# Fitting a minibinder to RidA

On the bacterial enamine deaminase RidA, a 63-residue minibinder covers a helix with exposed hydrophobic side chains and neighbouring loops that offer backbone hydrogen bonds.

Target sequence: MSNFRTVVPEAMKTNYDVFHFAPATVIDNRVYASGQIGIGPDGKSPENLDEQFTLAFESVGLVLKEADATFDDIVEMTTFHIGLGSHIQEFISVKDRYVKEPYPAWTAVGTTELAIPGAVVEIKVIAHI

Starting binder: RDFYVLDEDGRRYDFSLDDFDDFGILEVEIDGFFVYIYYDPDKDELIAFQLARDTDKFRAYLE

Folding the sequences together gives this model.
């Protein structure tokens, strides 16, 4: 018997049905979201970083909304970057449009590869509702 | 056994079920679009999709 509920936005049904993971799970008012990548209409991440990072946060917002949560409910954020040192200032600029005081805990780390062509960030959040 | 994908303009792209990995997934680029094809052996069905996007641009058909 499962003691968490599964959160699956309509646009992410194949996460669950094909790749066998939930966009988020919720237990005891805590939302554990899977990492999100900014994906454009061609199925790839846009080269324009403001656009890519915006899409990534919009995907986080979609998952949070489906869990009856908002960005203000985020308590912890982990971000995985390709080219962290080159892109971090643009990332912070976009992040500050979504994540406000009181700021959540944040860890940013570099990585060598992400799943979608062109992706340079993946955003994982935990929220408390 | 073969399958094909139609885009929204009716253009046809041909593939083989031998191209799928052991999990029934094939990653392809069609007309500049990055697309997943999934074969469900229990239903003998195909779906074409993009990650985290709702799209009708591609339909996959068994021959």

The binder's Ile25, Tyr36, Tyr38 and Phe49 gather around Val18 and Phe19 of the target helix. Binder Phe34 and the loop at positions 50 to 53 meet the target loop running from Ile39 to Lys44.

All structures and outcomes here are computed, not measured. Each design makes swaps in the baseline, the best binder so far.

## Design 1

Is binding preserved, improved or reduced after swapping tyrosine 38 to glutamate and phenylalanine 49 to valine?

Prediction: Reduced. Both original rings touch target Val18, and the variant has no reliable placement. Lost hydrophobic cover is a plausible cause, though neither swap can be blamed alone.

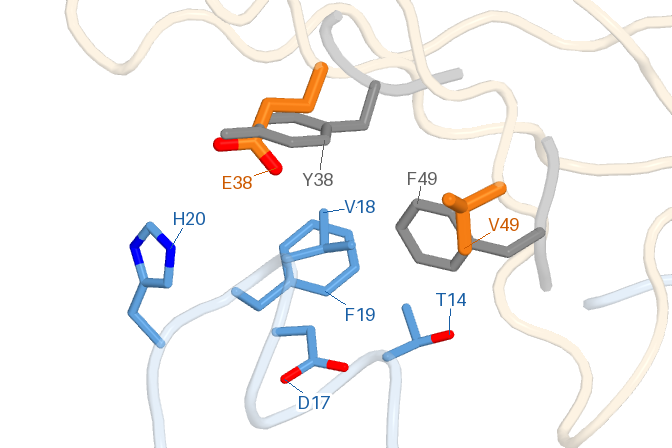
Tyrosine 38 to glutamate and phenylalanine 49 to valine near target Val18 and Phe19, with old side chains gray, new ones orange and target residues blue. Dashes in these pictures mark polar contacts in a single prediction; the discussion ignores those that don't recur across predictions.

## Design 2

Is binding gained or reduced with glutamine 50 to leucine?

Prediction: Reduced. This loop glutamine hydrogen-bonds to the backbone of target Asp42 and touches Gly43. Leucine's side chain cannot make that bond, which may matter in this baseline, but its position is uncertain.

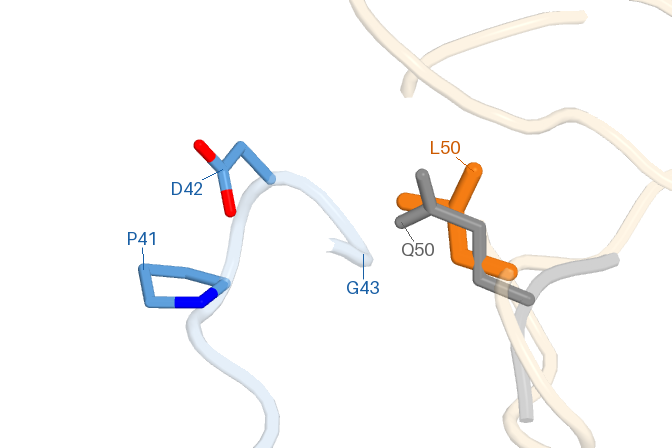
Glutamine 50 to leucine beside target Pro41, Asp42 and Gly43.

## Design 3

Should phenylalanine 49 to asparagine be considered a gain-of-binding swap?

Prediction: No, it loses binding. The ring reaches from a strand to target Thr14, Val18 and Phe19. Small, polar asparagine probably suits that patch poorly, and no dependable complex emerges.

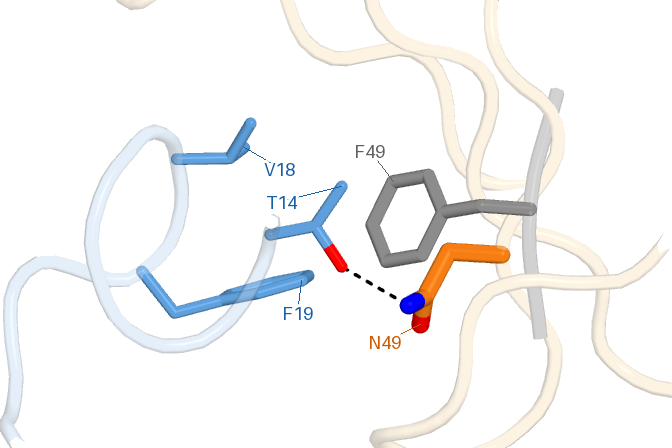
Phenylalanine 49 to asparagine facing target Thr14, Val18 and Phe19.

## Design 4

Is alanine 52 to asparagine a downgrade from the baseline?

Prediction: No, a large upgrade. The loop residue keeps its contact with target Met12 and adds a hydrogen bond to Asn15, the likely source of the gain. Binder Gln50 also gains a bond to the target's Pro41 backbone, while some packing on target Gly43 and Ile116 is lost. Asn52 joins the baseline.

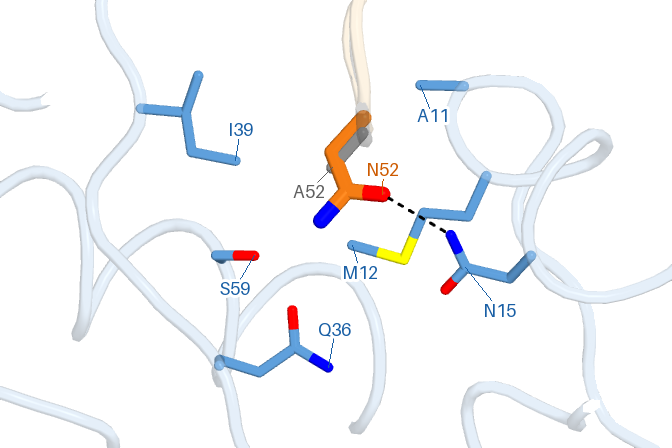
Alanine 52 to asparagine near target Met12, Asn15 and Ile39.

## Design 5

How do phenylalanine 49 to tyrosine and leucine 51 to aspartate affect binding strength?

Prediction: It decreases sharply. Binder Leu51 nestles among target Phe19, Ile39 and Ile116, where burying a charge should be costly. Tyrosine adds a hydroxyl near the target helix. The binding mode is unresolved, and either swap could be responsible.

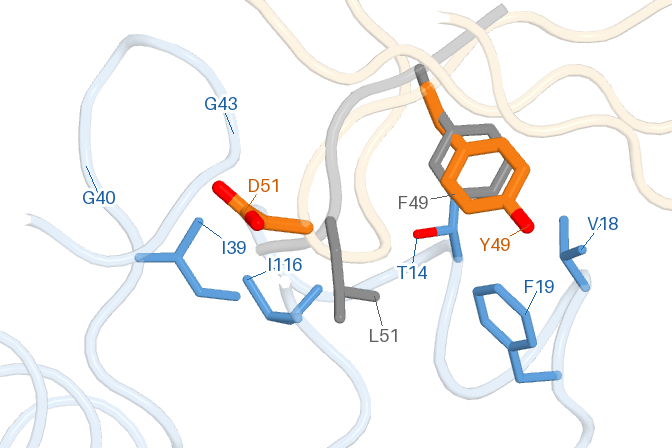
Phenylalanine 49 to tyrosine and leucine 51 to aspartate, laid onto the baseline pose near target Phe19, Ile39 and Ile116.

## Design 6

Does aspartate 54 to glutamate preserve, improve or reduce binding?

Prediction: Binding is preserved. The longer loop residue still touches target Ala11 and now hydrogen-bonds to its backbone, but approaches the like-charged Glu10. These effects may cancel, and the baseline keeps aspartate.

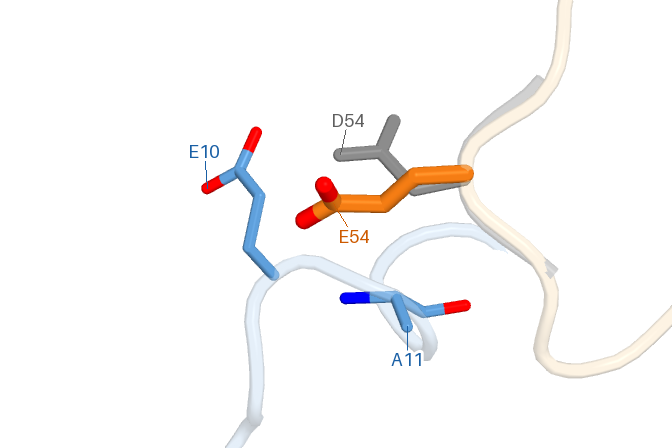
Aspartate 54 to glutamate beside target Glu10 and Ala11.

## Design 7

Is binding gained or reduced with isoleucine 25 to leucine?

Prediction: Neither; it is about the same. This strand position keeps target Phe19 but loses Val18. Packing gained elsewhere, on target Ile39 and Ile116, may compensate. Isoleucine stays.

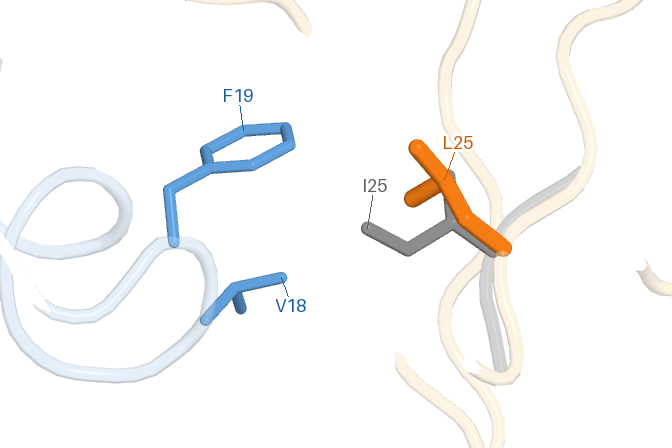
Isoleucine 25 to leucine near target Val18 and Phe19.

## Design 8

Does phenylalanine 33 to aspartate count as a gain-of-binding swap?

Prediction: Yes, it gains binding. On this strand, phenylalanine touches target Pro41 and Asp42, and aspartate only Asp42. Binder Lys57 takes over from Gln50 in bonding to the Pro41 backbone, and Gln50 regains target Gly43. These contacts do not clearly explain why an acid beside another acid helps. Asp33 is carried forward.

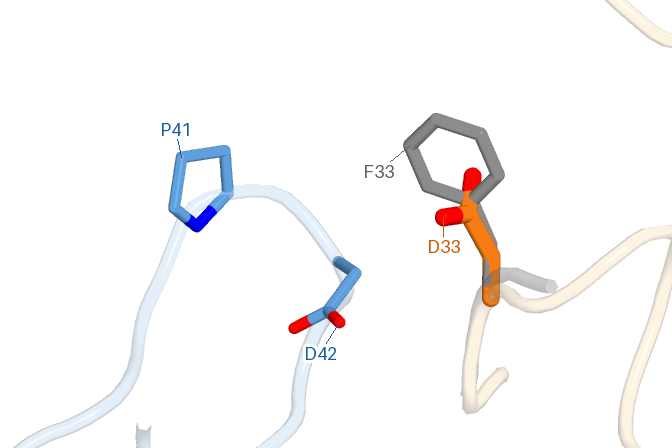
Phenylalanine 33 to aspartate beside target Pro41 and Asp42.

## Design 9

Are phenylalanine 3 to leucine and glutamine 50 to leucine together a downgrade?

Prediction: No, an upgrade. Binder position 3, on the first strand, has no steady target contact before or after. Position 50 trades its hydrogen bond for packing on target Asp42, keeping Gly43. Leu50 alone fares worse in design 2, so the reversal may reflect Leu3 or the intervening Asn52 and Asp33. Both leucines enter the baseline.

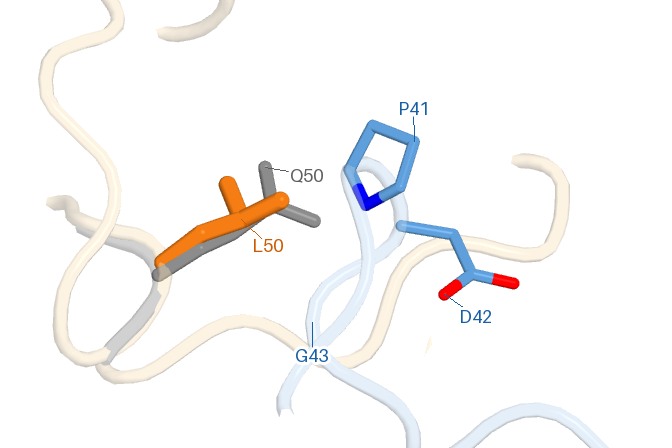
Glutamine 50 to leucine near target Pro41, Asp42 and Gly43.

## Design 10

What does phenylalanine 49 to asparagine do to binding strength in this baseline?

Prediction: It decreases greatly. As in design 3, the binder cannot be placed reliably. The accumulated swaps apparently do not make up for the ring's packing against the target helix.

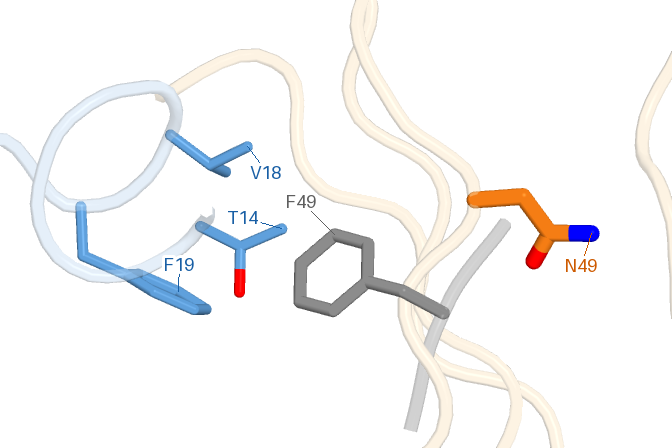
Phenylalanine 49 to asparagine, laid onto the baseline pose by target Thr14, Val18 and Phe19.

## Design 11

Is binding preserved, improved or reduced following aspartate 33 to asparagine and phenylalanine 49 to leucine?

Prediction: Greatly reduced. One swap removes a charge beside target Asp42, the other a ring against the helix. Leucine may be too small to replace that ring, but the complex is uncertain and neither swap is tested alone.

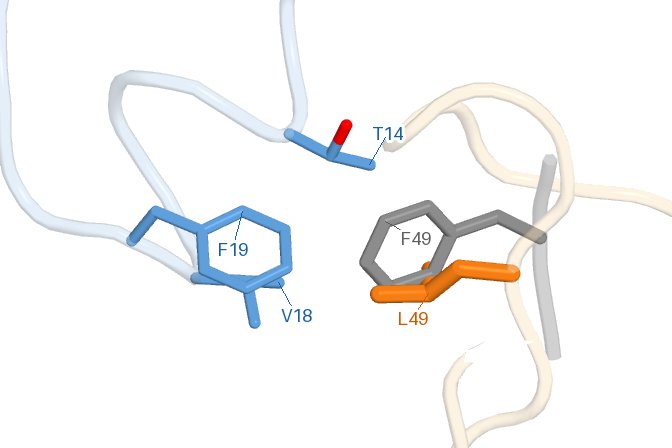
Phenylalanine 49 to leucine facing target Thr14, Val18 and Phe19.

## Design 12

Is binding gained or reduced with leucine 51 to isoleucine?

Prediction: Reduced. Isoleucine keeps target Phe19 and Ile39 but misses Ile116, and binder Phe34, Leu50 and Asn52 also lose packing. Branching closer to the backbone seems to fit less well, despite similar hydrophobicity.

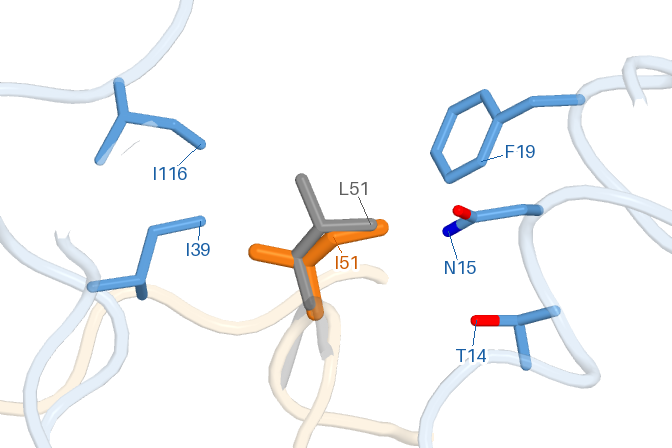
Leucine 51 to isoleucine among target Phe19, Ile39 and Ile116.

## Design 13

Should arginine 53 to histidine be considered a gain-of-binding swap?

Prediction: No, it is neutral. Both loop residues lie along target Ile39, Gly40 and Pro41 and hydrogen-bond to the Ile39 backbone. Histidine adds a bond to Gly40, perhaps offset by packing lost at binder Phe34 and Leu50. Arginine stays.

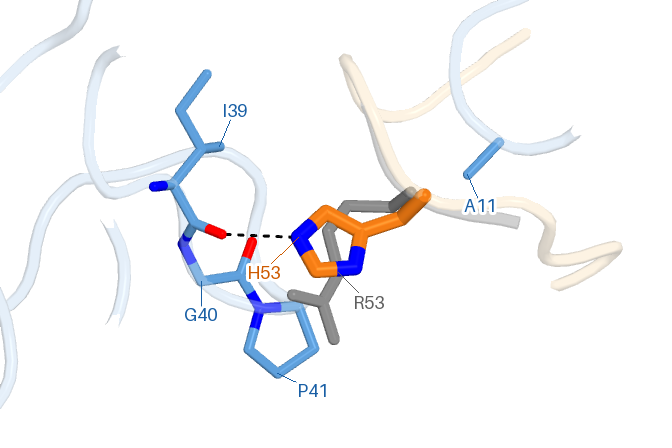
Arginine 53 to histidine beside target Ile39, Gly40 and Pro41.

## Design 14

Is the design with phenylalanine 49 to isoleucine and leucine 50 to lysine a downgrade?

Prediction: Yes, a large one. The ring facing the target helix disappears, and a charged side chain replaces the leucine against target Asp42 and Gly43. Ring loss would fit design 10, but lysine may contribute, and no trustworthy pose shows the new contacts.

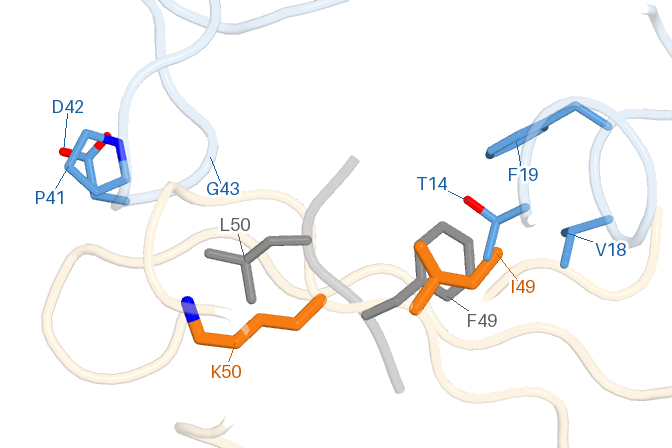
Phenylalanine 49 to isoleucine and leucine 50 to lysine, laid onto the baseline pose near target Val18, Phe19 and Asp42.

## Design 15

What is the impact of arginine 53 to tyrosine on binding strength?

Prediction: Essentially none. Tyrosine reproduces the backbone bond to target Ile39 and the packing from Ile39 to Pro41, although binder Phe34 and Leu50 lose contacts. Positive charge appears dispensable here. The baseline stands.

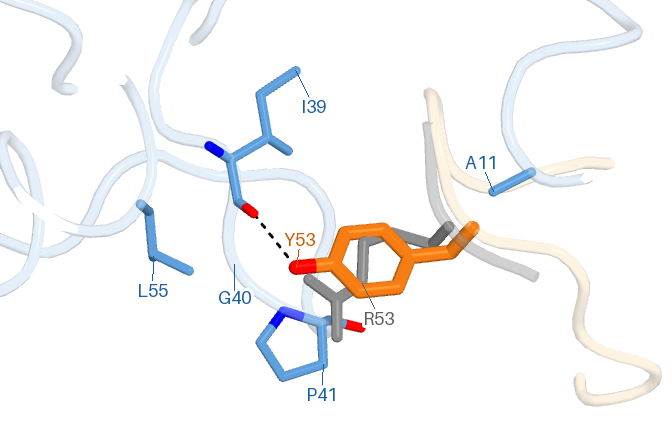
Arginine 53 to tyrosine near target Ile39, Gly40 and Pro41.

## Design 16

Does arginine 53 to lysine preserve, improve or reduce binding?

Prediction: Binding is preserved. Lysine keeps the backbone bond to target Ile39 and still rests against Ile39 and Gly40, so losing Pro41 seems to cost little. The swap is not carried forward.

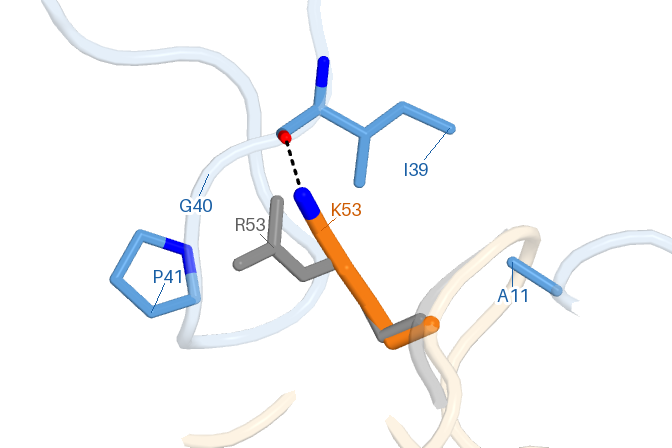
Arginine 53 to lysine beside target Ile39, Gly40 and Pro41.

## Design 17

Is binding gained or reduced with leucine 51 to phenylalanine and asparagine 52 to aspartate?

Prediction: Sharply reduced. Phenylalanine may crowd the space between target Phe19, Ile39 and Ile116, while aspartate puts a charge in place of the amide bonded to target Asn15. With two swaps and no settled pose, both explanations are tentative.

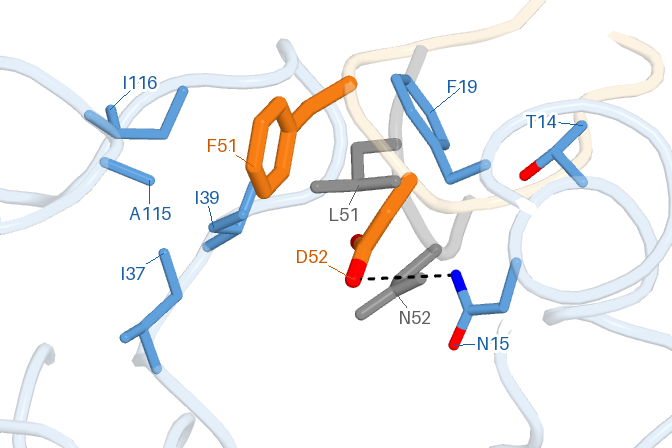
Leucine 51 to phenylalanine and asparagine 52 to aspartate near target Asn15, Phe19, Ile39 and Ile116.

## Design 18

Is arginine 53 to glycine a gain-of-binding swap?

Prediction: No, it loses binding. Glycine gives up the contacts from target Ile39 to Pro41 and only grazes Ala11. Binder Asn52 leaves target Met12 and Asn15 and bonds to the Gly40 backbone, suggesting that a side chain at 53 helps position the binder's loop.

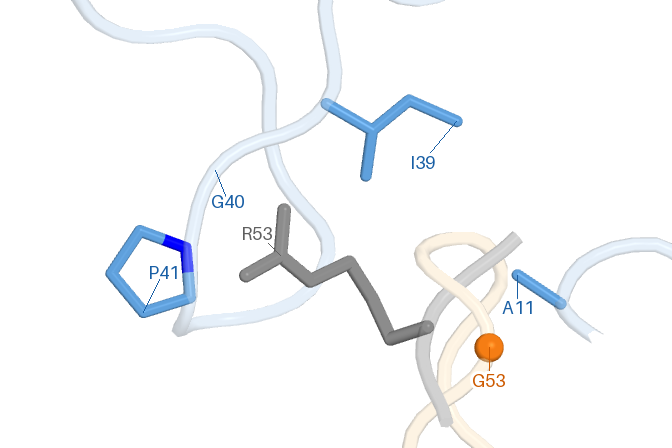
Arginine 53 to glycine near target Ala11, Ile39, Gly40 and Pro41.

## What RidA wants from a binder

Design 9 is the best overall, with a confidently modelled interface and far better predicted binding than the start. It carries phenylalanine 3 to leucine, phenylalanine 33 to aspartate, glutamine 50 to leucine and alanine 52 to asparagine.

Final binder: RDLYVLDEDGRRYDFSLDDFDDFGILEVEIDGDFVYIYYDPDKDELIAFLLNRDTDKFRAYLE

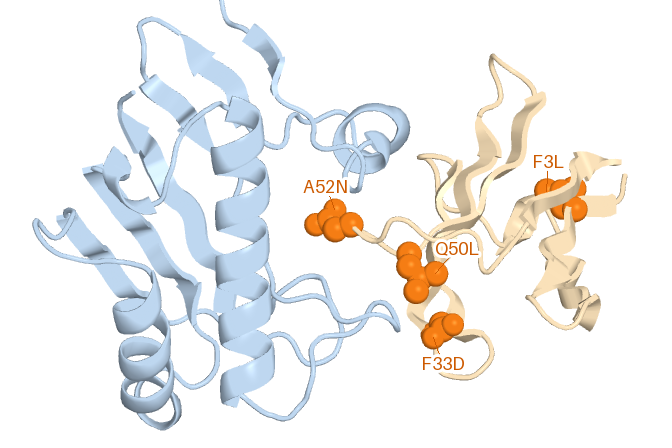
The final complex, with the target pale blue, the binder pale orange and side chains that differ from the start as orange spheres.

The predictions favor hydrophobic anchors of a particular shape: binder Phe49 against target Thr14, Val18 and Phe19, and binder Leu51 among target Phe19, Ile39 and Ile116. Beside them, they favor asparagine at binder position 52, hydrogen-bonding to target Asn15.

Binder position 53 accepts arginine, histidine, tyrosine or lysine, all of which reach the target's Ile39 backbone. Aspartate is preferred over phenylalanine at 33, positions 25 and 54 tolerate the conservative swaps tried, and leucine at 50 depends on its context. The predictions argue against replacing Phe49, changing the shape or charge of Leu51, and stripping position 53 down to glycine.